Biochemist: What surface does this minibinder cover on its target, a monooxygenase from Pseudomonadota?

The target sequence is: MRVLLQVDFVFSPDALTGEALPAPLLALADSINREPGFVWKVWTFSEAAGRSGGVYLFENRACAEQYLAMHWLRLSEMGATDIRSIIFDISEPLSLINHAPIA

The starting binder, 76 residues long, is: ATEAEKRHTERMIRALERLLIDGSKKERRLERAVEAARGDRERYRELRKRLRATRGMKRLGRSMLRAARKERAANQ

Structure prediction before any mutation:
């Protein structure tokens, strides 16, 4: 059963708001396509909140948990602070009424 | 892996290598600026945030470069 991973954290907005994205973020985005059970990601940020993050669809909870454990350490090593995460089950019937790309 | 995928990997490796060189130069500049700003609390804090982000991006860059080099080797 597909699950939704939400992550957000404090990290300098300069790296995420410039016209030219840094090579390490482009490489990270590219590498995520090969993570087990990965379906898609929306990269998110809020300048008003001073936070960055992502919303990910995974094929199952185990894949999301495996990725989160590794990614949490990576975020910490990058200097991100106040890292928050939740893995949600999805209401498929309600979400499909609104045309969510979850299937 | 296709030839196009191999060229993409090689371009990414070169971009990461350039980022680490440029990032080290930026890091040294920021370190000097932080030291110079010790008498200005707001400026000091702002510069330390930039230094932290620069260091973090370099660490990510090294990790991604390691991964890209492994991928290149596996494409033999």
């Amino acid at each position: 059963m597909r699950v939704l991973l939400q992550v957000d954290f404090v990290f300098s907005p300069d790296a995420l708001t410039g016209e030219a994205l840094p090579a390490p973020l482009l490489a990270l985005a590219d590498s995520i396509n090969r993570e087990p059970g990965f379906v898609w990601k929306v990269w998110t940020f809020s300048e008003a909140a001073g936070r960055s993050g992502g919303v990910y669809l995974f094929e199952n909870r185990a894949c999301a948990e495996q990725y989160l454990a590794m990614h949490w350490l990576r975020l910490s090593e990058m200097g991100a602070t106040d890292i928050r995460s939740i893995i949600f089950d999805i209401s498929e019937p309600l979400s499909l009424i609104n045309h969510a790309p979850i299937a | 892996a296709t030839e196009a995928e191999k060229r993409h990997t090689e371009r990414m490796i070169r971009a990461l290598e350039r980022l680490l060189i440029d990032g080290s130069k930026k890091e040294r500049r920021l370190e000097r600026a932080v030291e110079a700003a010790r008498g200005d609390r707001e400026r000091y804090r702002e510069l330390r945030k930039r230094l932290r982000a620069t260091r973090g991006m370099k660490r990510l860059g090294r990790s991604m470069l390691r991964a890209a080099r492994k991928e290149r080797a596996a494409n033999q």

Structural biologist: A mostly helical patch, where the target's Pro24, Leu25, Ala27, Leu28 and Met78 offer nonpolar surface alongside its charged Asp30, Arg34, Arg74 and Glu77. Every structure and binding outcome here is computed, and none is measured.

Biochemist: Is the binder improved by Ala53Ile?

Structural biologist: It appears so in the prediction. On the binder's second helix, alanine only grazes target Phe11 and Ser12, whereas isoleucine rests against Ser12, perhaps filling spare room beside that loop. Binder Lys49 also gains a salt bridge to target Asp14. This variant becomes the current lead.

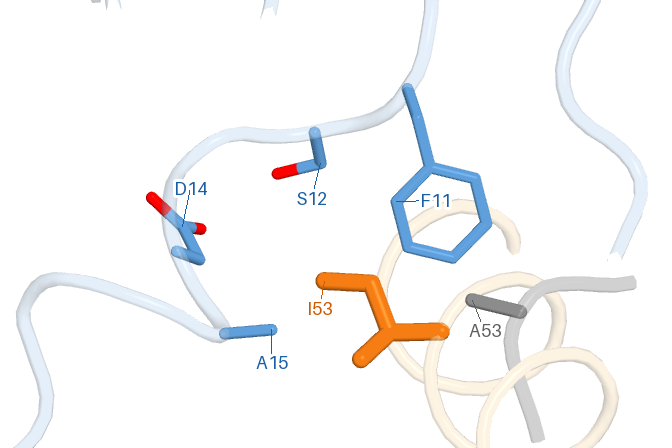
Ala53Ile beside target Phe11, Ser12 and Asp14, with the old side chain gray, the new one orange and target residues blue. Dashes in these pictures mark polar contacts in a single prediction; the text counts only contacts that most of the models share.

Biochemist: What is the impact of Ile53Phe/Met57Ser/Leu60Val?

Structural biologist: Predicted binding strength falls sharply. In the lead, binder Met57 and Leu60 together cover target Phe11, Pro22, Pro24, Leu25 and Met78. Shortening both may hollow out that hydrophobic core, but the variant cannot be placed reliably, and no single change can be blamed.

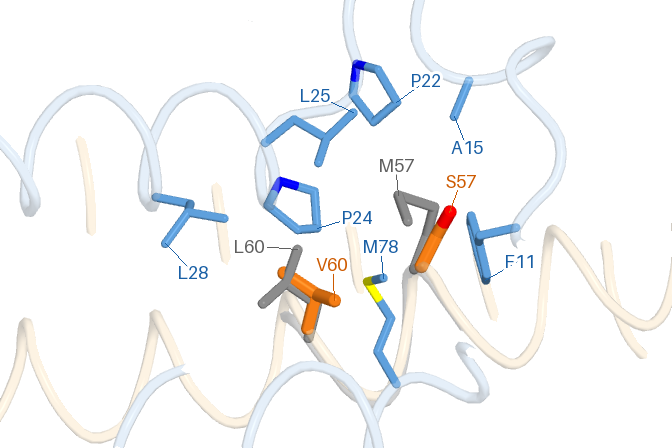
Met57Ser and Leu60Val, laid onto the earlier pose, near target Phe11, Pro24, Leu25 and Met78.

Biochemist: Is binding better after His8Arg/Gly56Trp, or not?

Structural biologist: No, it is predicted to be worse. Binder Arg8 replaces a hydrogen bond to target Asp30 with a salt bridge, but approaches the target's like-charged Arg34. Binder Trp56 presses on target Phe11 and Met78, which glycine hardly reaches, while binder Met57 loses Met78. Repulsion or crowding could be responsible.

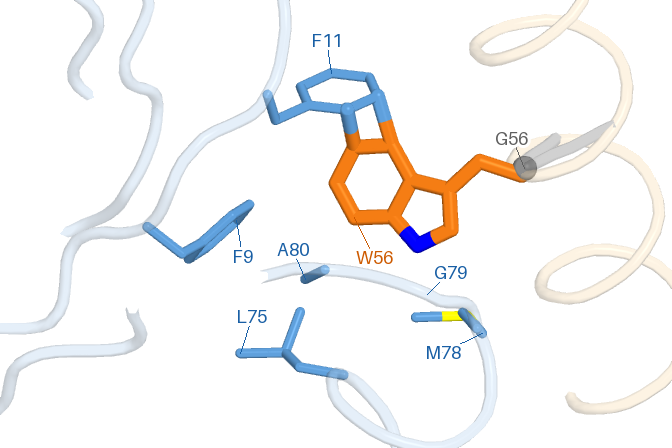
Gly56Trp with target Phe11, Met78 and Gly79.

Biochemist: Does Gly61Leu weaken or strengthen the association?

Structural biologist: It weakens it greatly in the model. Binder Gly61 just brushes target Pro24, and with leucine no dependable arrangement emerges. The helix probably needs that clearance to approach the target.

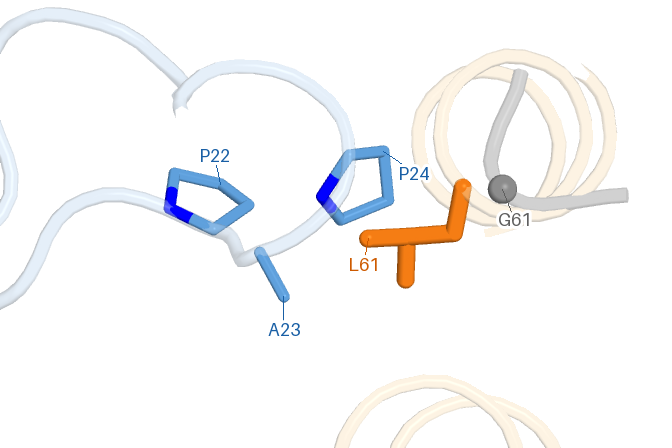
Gly61Leu, laid onto the earlier pose, beside target Pro22, Ala23 and Pro24.

Biochemist: Is Leu16Glu/Arg52His expected to keep, gain or lose binding?

Structural biologist: It is expected to gain. On the first helix, Glu16 gives up most of leucine's packing against target Ala23, Pro24 and Ala27. Binder His52 skims target Phe11, where arginine has no stable partner. Elsewhere, binder Ile53 picks up target Ala15, and binder Ser63 meets target Arg74. These shifts don't clearly explain the gain, but both changes enter the current lead.

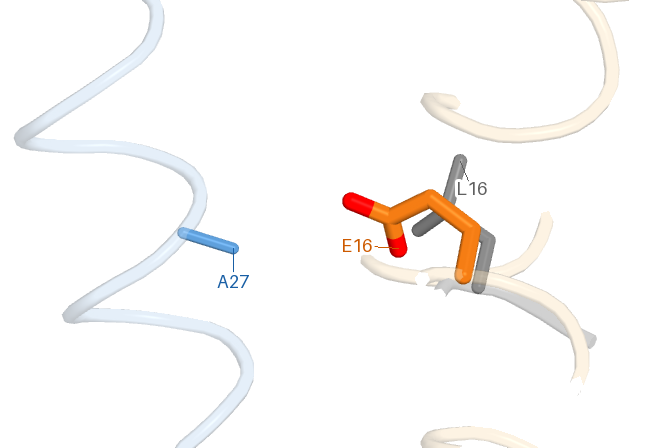
Leu16Glu near target Ala27, with the old binder laid onto the new pose.

Biochemist: Tell me if Arg59Tyr compromises binding.

Structural biologist: Yes, predicted binding suffers badly. Binder Arg59 lies against target Glu77 and Met78 and hydrogen-bonds to their backbone, while tyrosine scarcely meets either. The rigid ring presumably cannot bring a donor to those carbonyls.

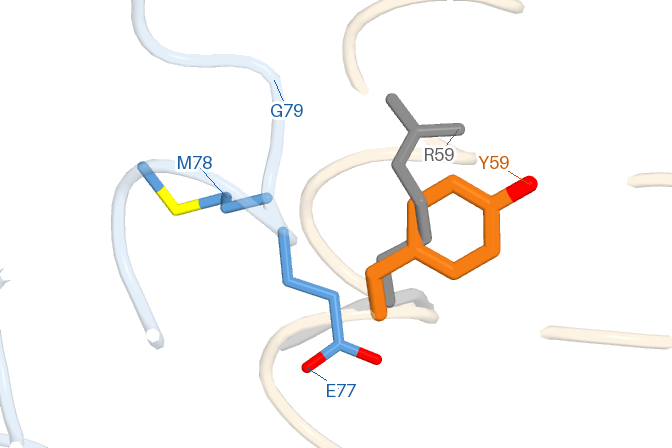
Arg59Tyr with target Glu77, Met78 and Gly79.

Biochemist: Does Met64Thr improve the binder?

Structural biologist: It appears not; modelled binding worsens. Methionine packs against target Ala27 and Leu28. Threonine instead hydrogen-bonds to target Arg74, and binder Leu60 loses target Pro24 and Leu28. The polar bond seems a poor exchange for that nonpolar cover.

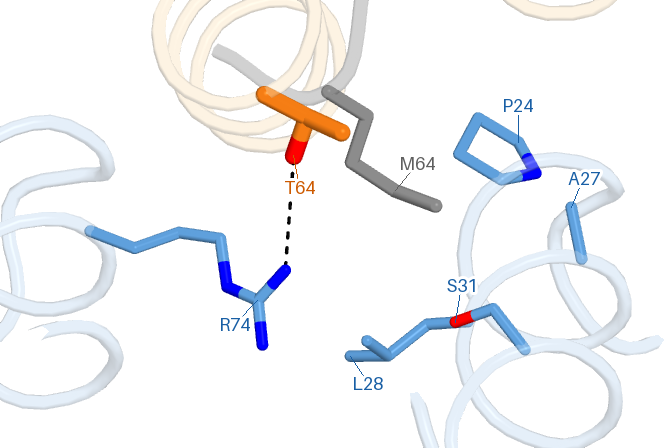
Met64Thr among target Ala27, Leu28 and Arg74.

Biochemist: How does Leu19His affect binding strength?

Structural biologist: Predicted strength is essentially unaffected. Leucine contacts target Ala23, and histidine reaches Pro24 too, while other contacts come and go. Extra packing here seems to buy little, and the lead keeps leucine.

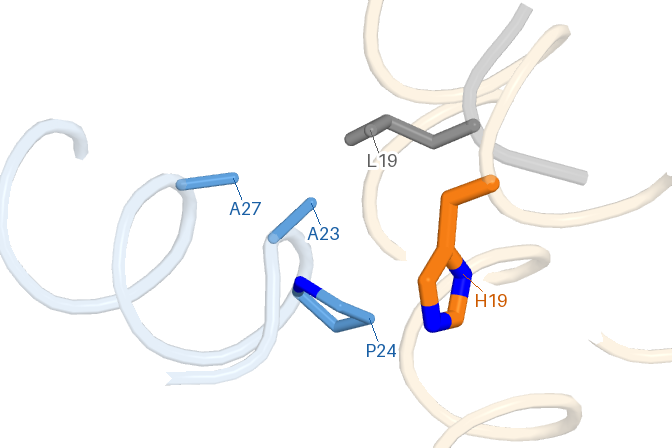
Leu19His beside target Ala23, Pro24 and Ala27.

Biochemist: Is binding better after Ser63Arg/Met64Arg?

Structural biologist: No, it is computed to be far worse. In the lead, binder Ser63 touches target Arg74, and binder Met64 covers target Ala27 and Leu28. The variant has no trustworthy docked structure. Plausibly, added positive charge suits neither the target's arginine nor its hydrophobic patch.

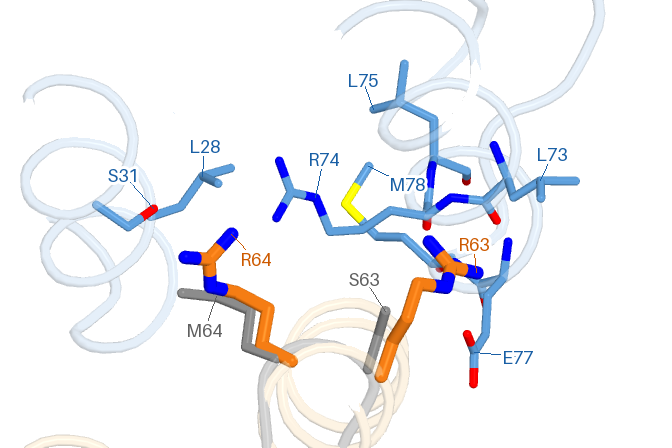
Ser63Arg/Met64Arg, laid onto the earlier pose, near target Leu28, Arg74 and Glu77.

Biochemist: Does Leu19Ser weaken or strengthen the association?

Structural biologist: It strengthens it, by prediction. Serine gives up leucine's packing and only skirts target Ala23 and Pro24. Meanwhile, binder His8 regains a hydrogen bond to target Asp30, and binder Met12 returns to target Ala27. A small residue may let the first helix settle, although those contacts also return with histidine, so they cannot be the whole explanation. Ser19 joins the current lead.

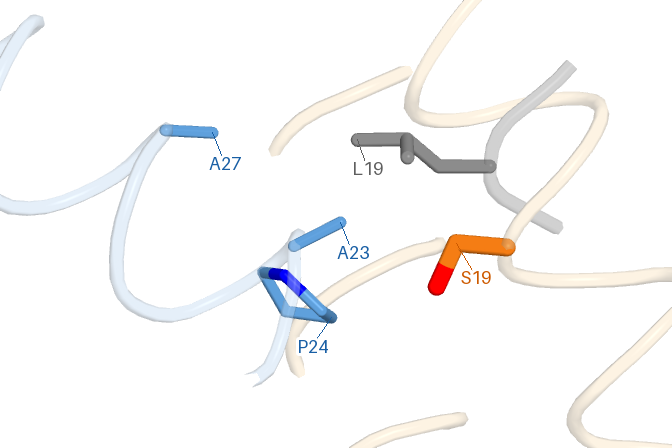
Leu19Ser beside target Ala23, Pro24 and Ala27.

Biochemist: Should Arg59Asn/Leu60Tyr keep, gain or lose binding?

Structural biologist: It is expected to lose a great deal. Binder Leu60 nestles among target Pro24, Leu25, Leu28, Arg74 and Met78, with binder Arg59 against target Glu77 and Met78. The variant's placement is too uncertain to read contacts from. Tyrosine may be too large for leucine's niche, though its effect isn't isolated.

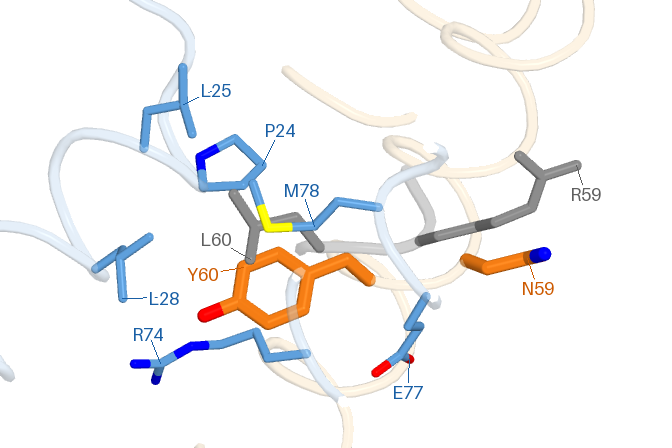
Arg59Asn/Leu60Tyr with target Pro24, Leu28, Glu77 and Met78.

Biochemist: Tell me whether Glu16Asp compromises binding.

Structural biologist: No, predicted binding stays about the same. Glutamate leans on target Ala27, which the shorter aspartate hardly reaches, and binder Met12 shifts from target Ala27 to Arg34. The acid's length seems unimportant, and the lead stands.

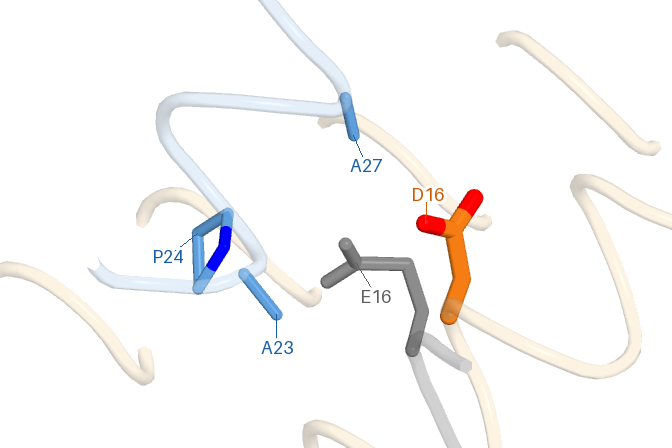
Glu16Asp near target Ala23, Pro24 and Ala27.

Biochemist: Is the binder improved by Met57Glu/Met64Leu?

Structural biologist: It appears not; computed binding worsens greatly. Binder Leu64 retains methionine's contacts with target Ala27 and Leu28. Binder Glu57, however, keeps only target Pro22, losing Phe11, Leu25 and Met78. A carboxylate in that oily site is the likelier cause, though the changes come together.

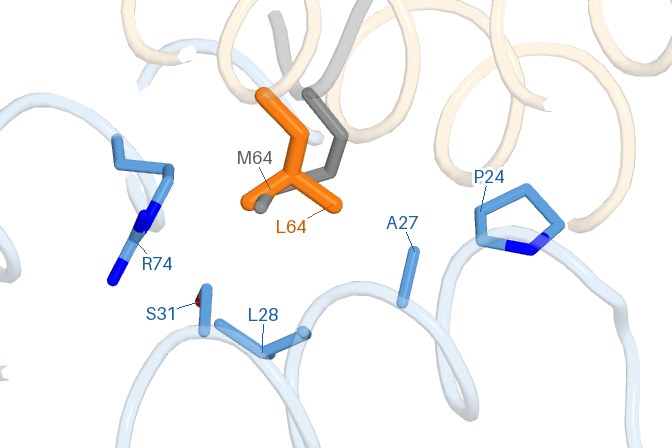
Met64Leu among target Ala27, Leu28 and Arg74.

Biochemist: Identify the impact of Lys49Gln/Ser63Glu.

Structural biologist: Predicted binding strength drops steeply. Binder Gln49 loses lysine's salt bridge to target Asp14. Binder Glu63 forms one with target Arg74, which serine only brushes, but binder Met57 and Arg59 both lose their packing against target Met78. The new ion pair apparently cannot offset those losses.

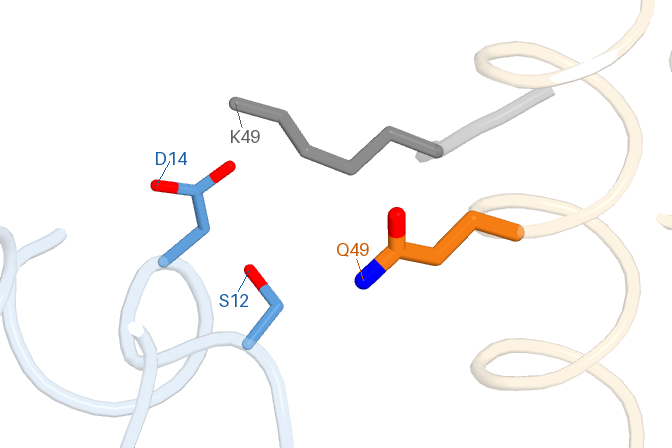
Lys49Gln with target Ser12 and Asp14.

Biochemist: Is binding better after Ser19Met, or not?

Structural biologist: No, the prediction is worse. Methionine lies against target Ala23, Pro24 and Ala27, where serine makes little contact, and binder Met12 loses Ala27. The longer side chain may disturb how the first helix sits, so more contact need not help.

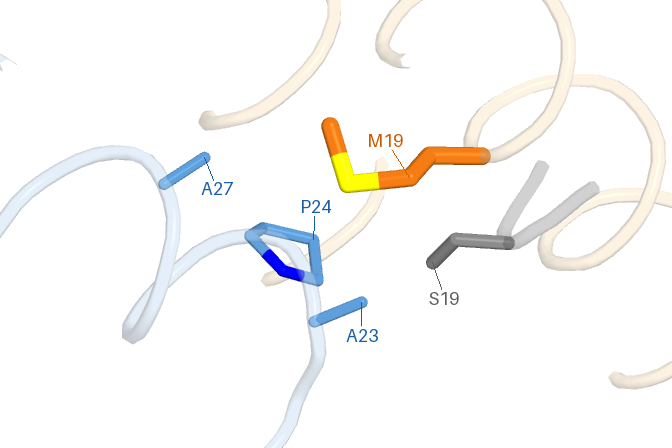
Ser19Met beside target Ala23, Pro24 and Ala27.

Biochemist: Does Ile53Gly/Lys70Ala weaken or strengthen the association?

Structural biologist: It weakens the modelled association. Glycine loses isoleucine's packing against target Ser12, and binder Lys49's bridge to target Asp14 disappears. Binder position 70 has no lasting target contact either way. That points toward position 53, where glycine could also loosen the helix, without proving it.

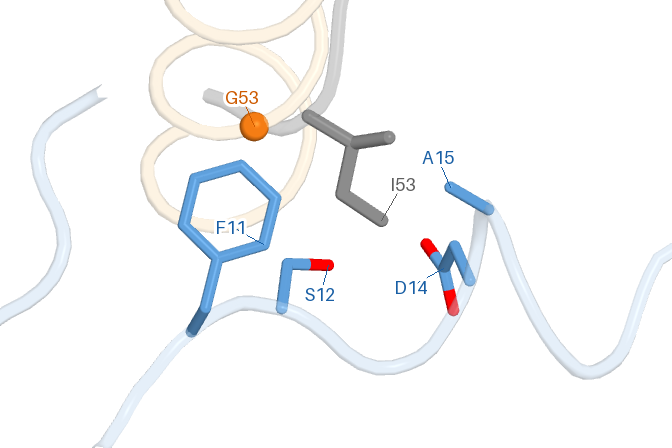
Ile53Gly beside target Phe11, Ser12 and Asp14.

Biochemist: Would Glu16Leu/Arg59Asn/Ala67Asn keep, gain or lose binding?

Structural biologist: It is predicted to gain. Binder Leu16 adds target Pro24 to glutamate's contact with Ala27, a nonpolar match. Binder Asn59 gives up arginine's packing against target Met78 but hydrogen-bonds to the backbone of Glu77. Binder Asn67 grazes target Ser31, where alanine has no steady partner. All three pass into the current lead, with the credit undivided.

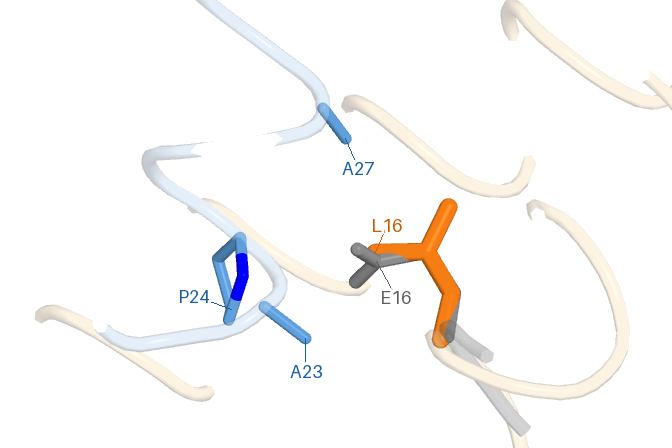
Glu16Leu near target Ala23, Pro24 and Ala27.

Biochemist: Tell me if Ala15Tyr/Gly56Trp/Met57Leu compromises binding.

Structural biologist: Yes, severely, according to the prediction. Binder Tyr15 packs against target Ala23, and binder Trp56 against target Phe11 and Met78, replacing faint contacts. But binder Leu57 keeps only target Pro22 and Leu25, losing Phe11 and Met78, and binder His52 loses target Phe11 and its hydrogen bond to Gly79. Tryptophan may displace its neighbors, consistent with the other Trp56 variant, though neither isolates it.

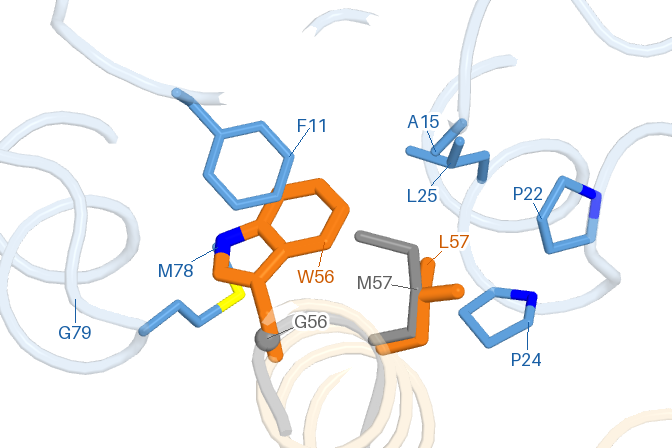
Gly56Trp and Met57Leu with target Phe11, Pro22, Leu25 and Met78.

Biochemist: Which design is best overall?

Structural biologist: The one carrying Leu19Ser/Arg52His/Ala53Ile/Arg59Asn/Ala67Asn, with position 16 back at leucine. It is predicted to bind far better than the start, and its interface is modelled with confidence.

Its sequence is: ATEAEKRHTERMIRALERSLIDGSKKERRLERAVEAARGDRERYRELRKRLHITRGMKNLGRSMLRNARKERAANQ

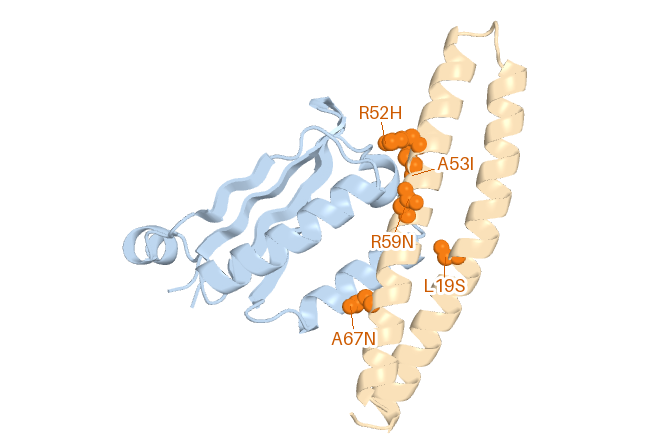
The whole final complex, with the target pale blue, the binder pale orange and side chains that differ from the start as orange spheres.

Biochemist: So what does this target want from a binder?

Structural biologist: The predictions favor a closely fitted hydrophobic core on the binder's second helix. Its Met57 covers target Phe11, Pro22, Leu25 and Met78, its Leu60 sits among target Pro24, Leu25, Leu28 and Met78, and its Met64 spans target Ala27 and Leu28. Beside these, they favor isoleucine at binder position 53 for reach and glycine at 61 for clearance.

Around that core, the favored design supplies polar partners. Binder Lys49, Arg66 and Glu71 pair with target Asp14, Glu77 and Arg34, respectively. Binder His8 hydrogen-bonds to target Asp30, and binder His52 and Asn59 to the target backbone at Gly79 and Glu77, though most of these links aren't tested singly. On the first helix, serine does best at 19, while 16 appears tolerant.

The predictions argue against binder Tyr59, Leu61, Thr64 and Met19. Less directly, from combined changes, they discourage tryptophan at 56, polar or charged residues in the core, resizing Leu60, and trading Lys49's salt bridge for one at position 63.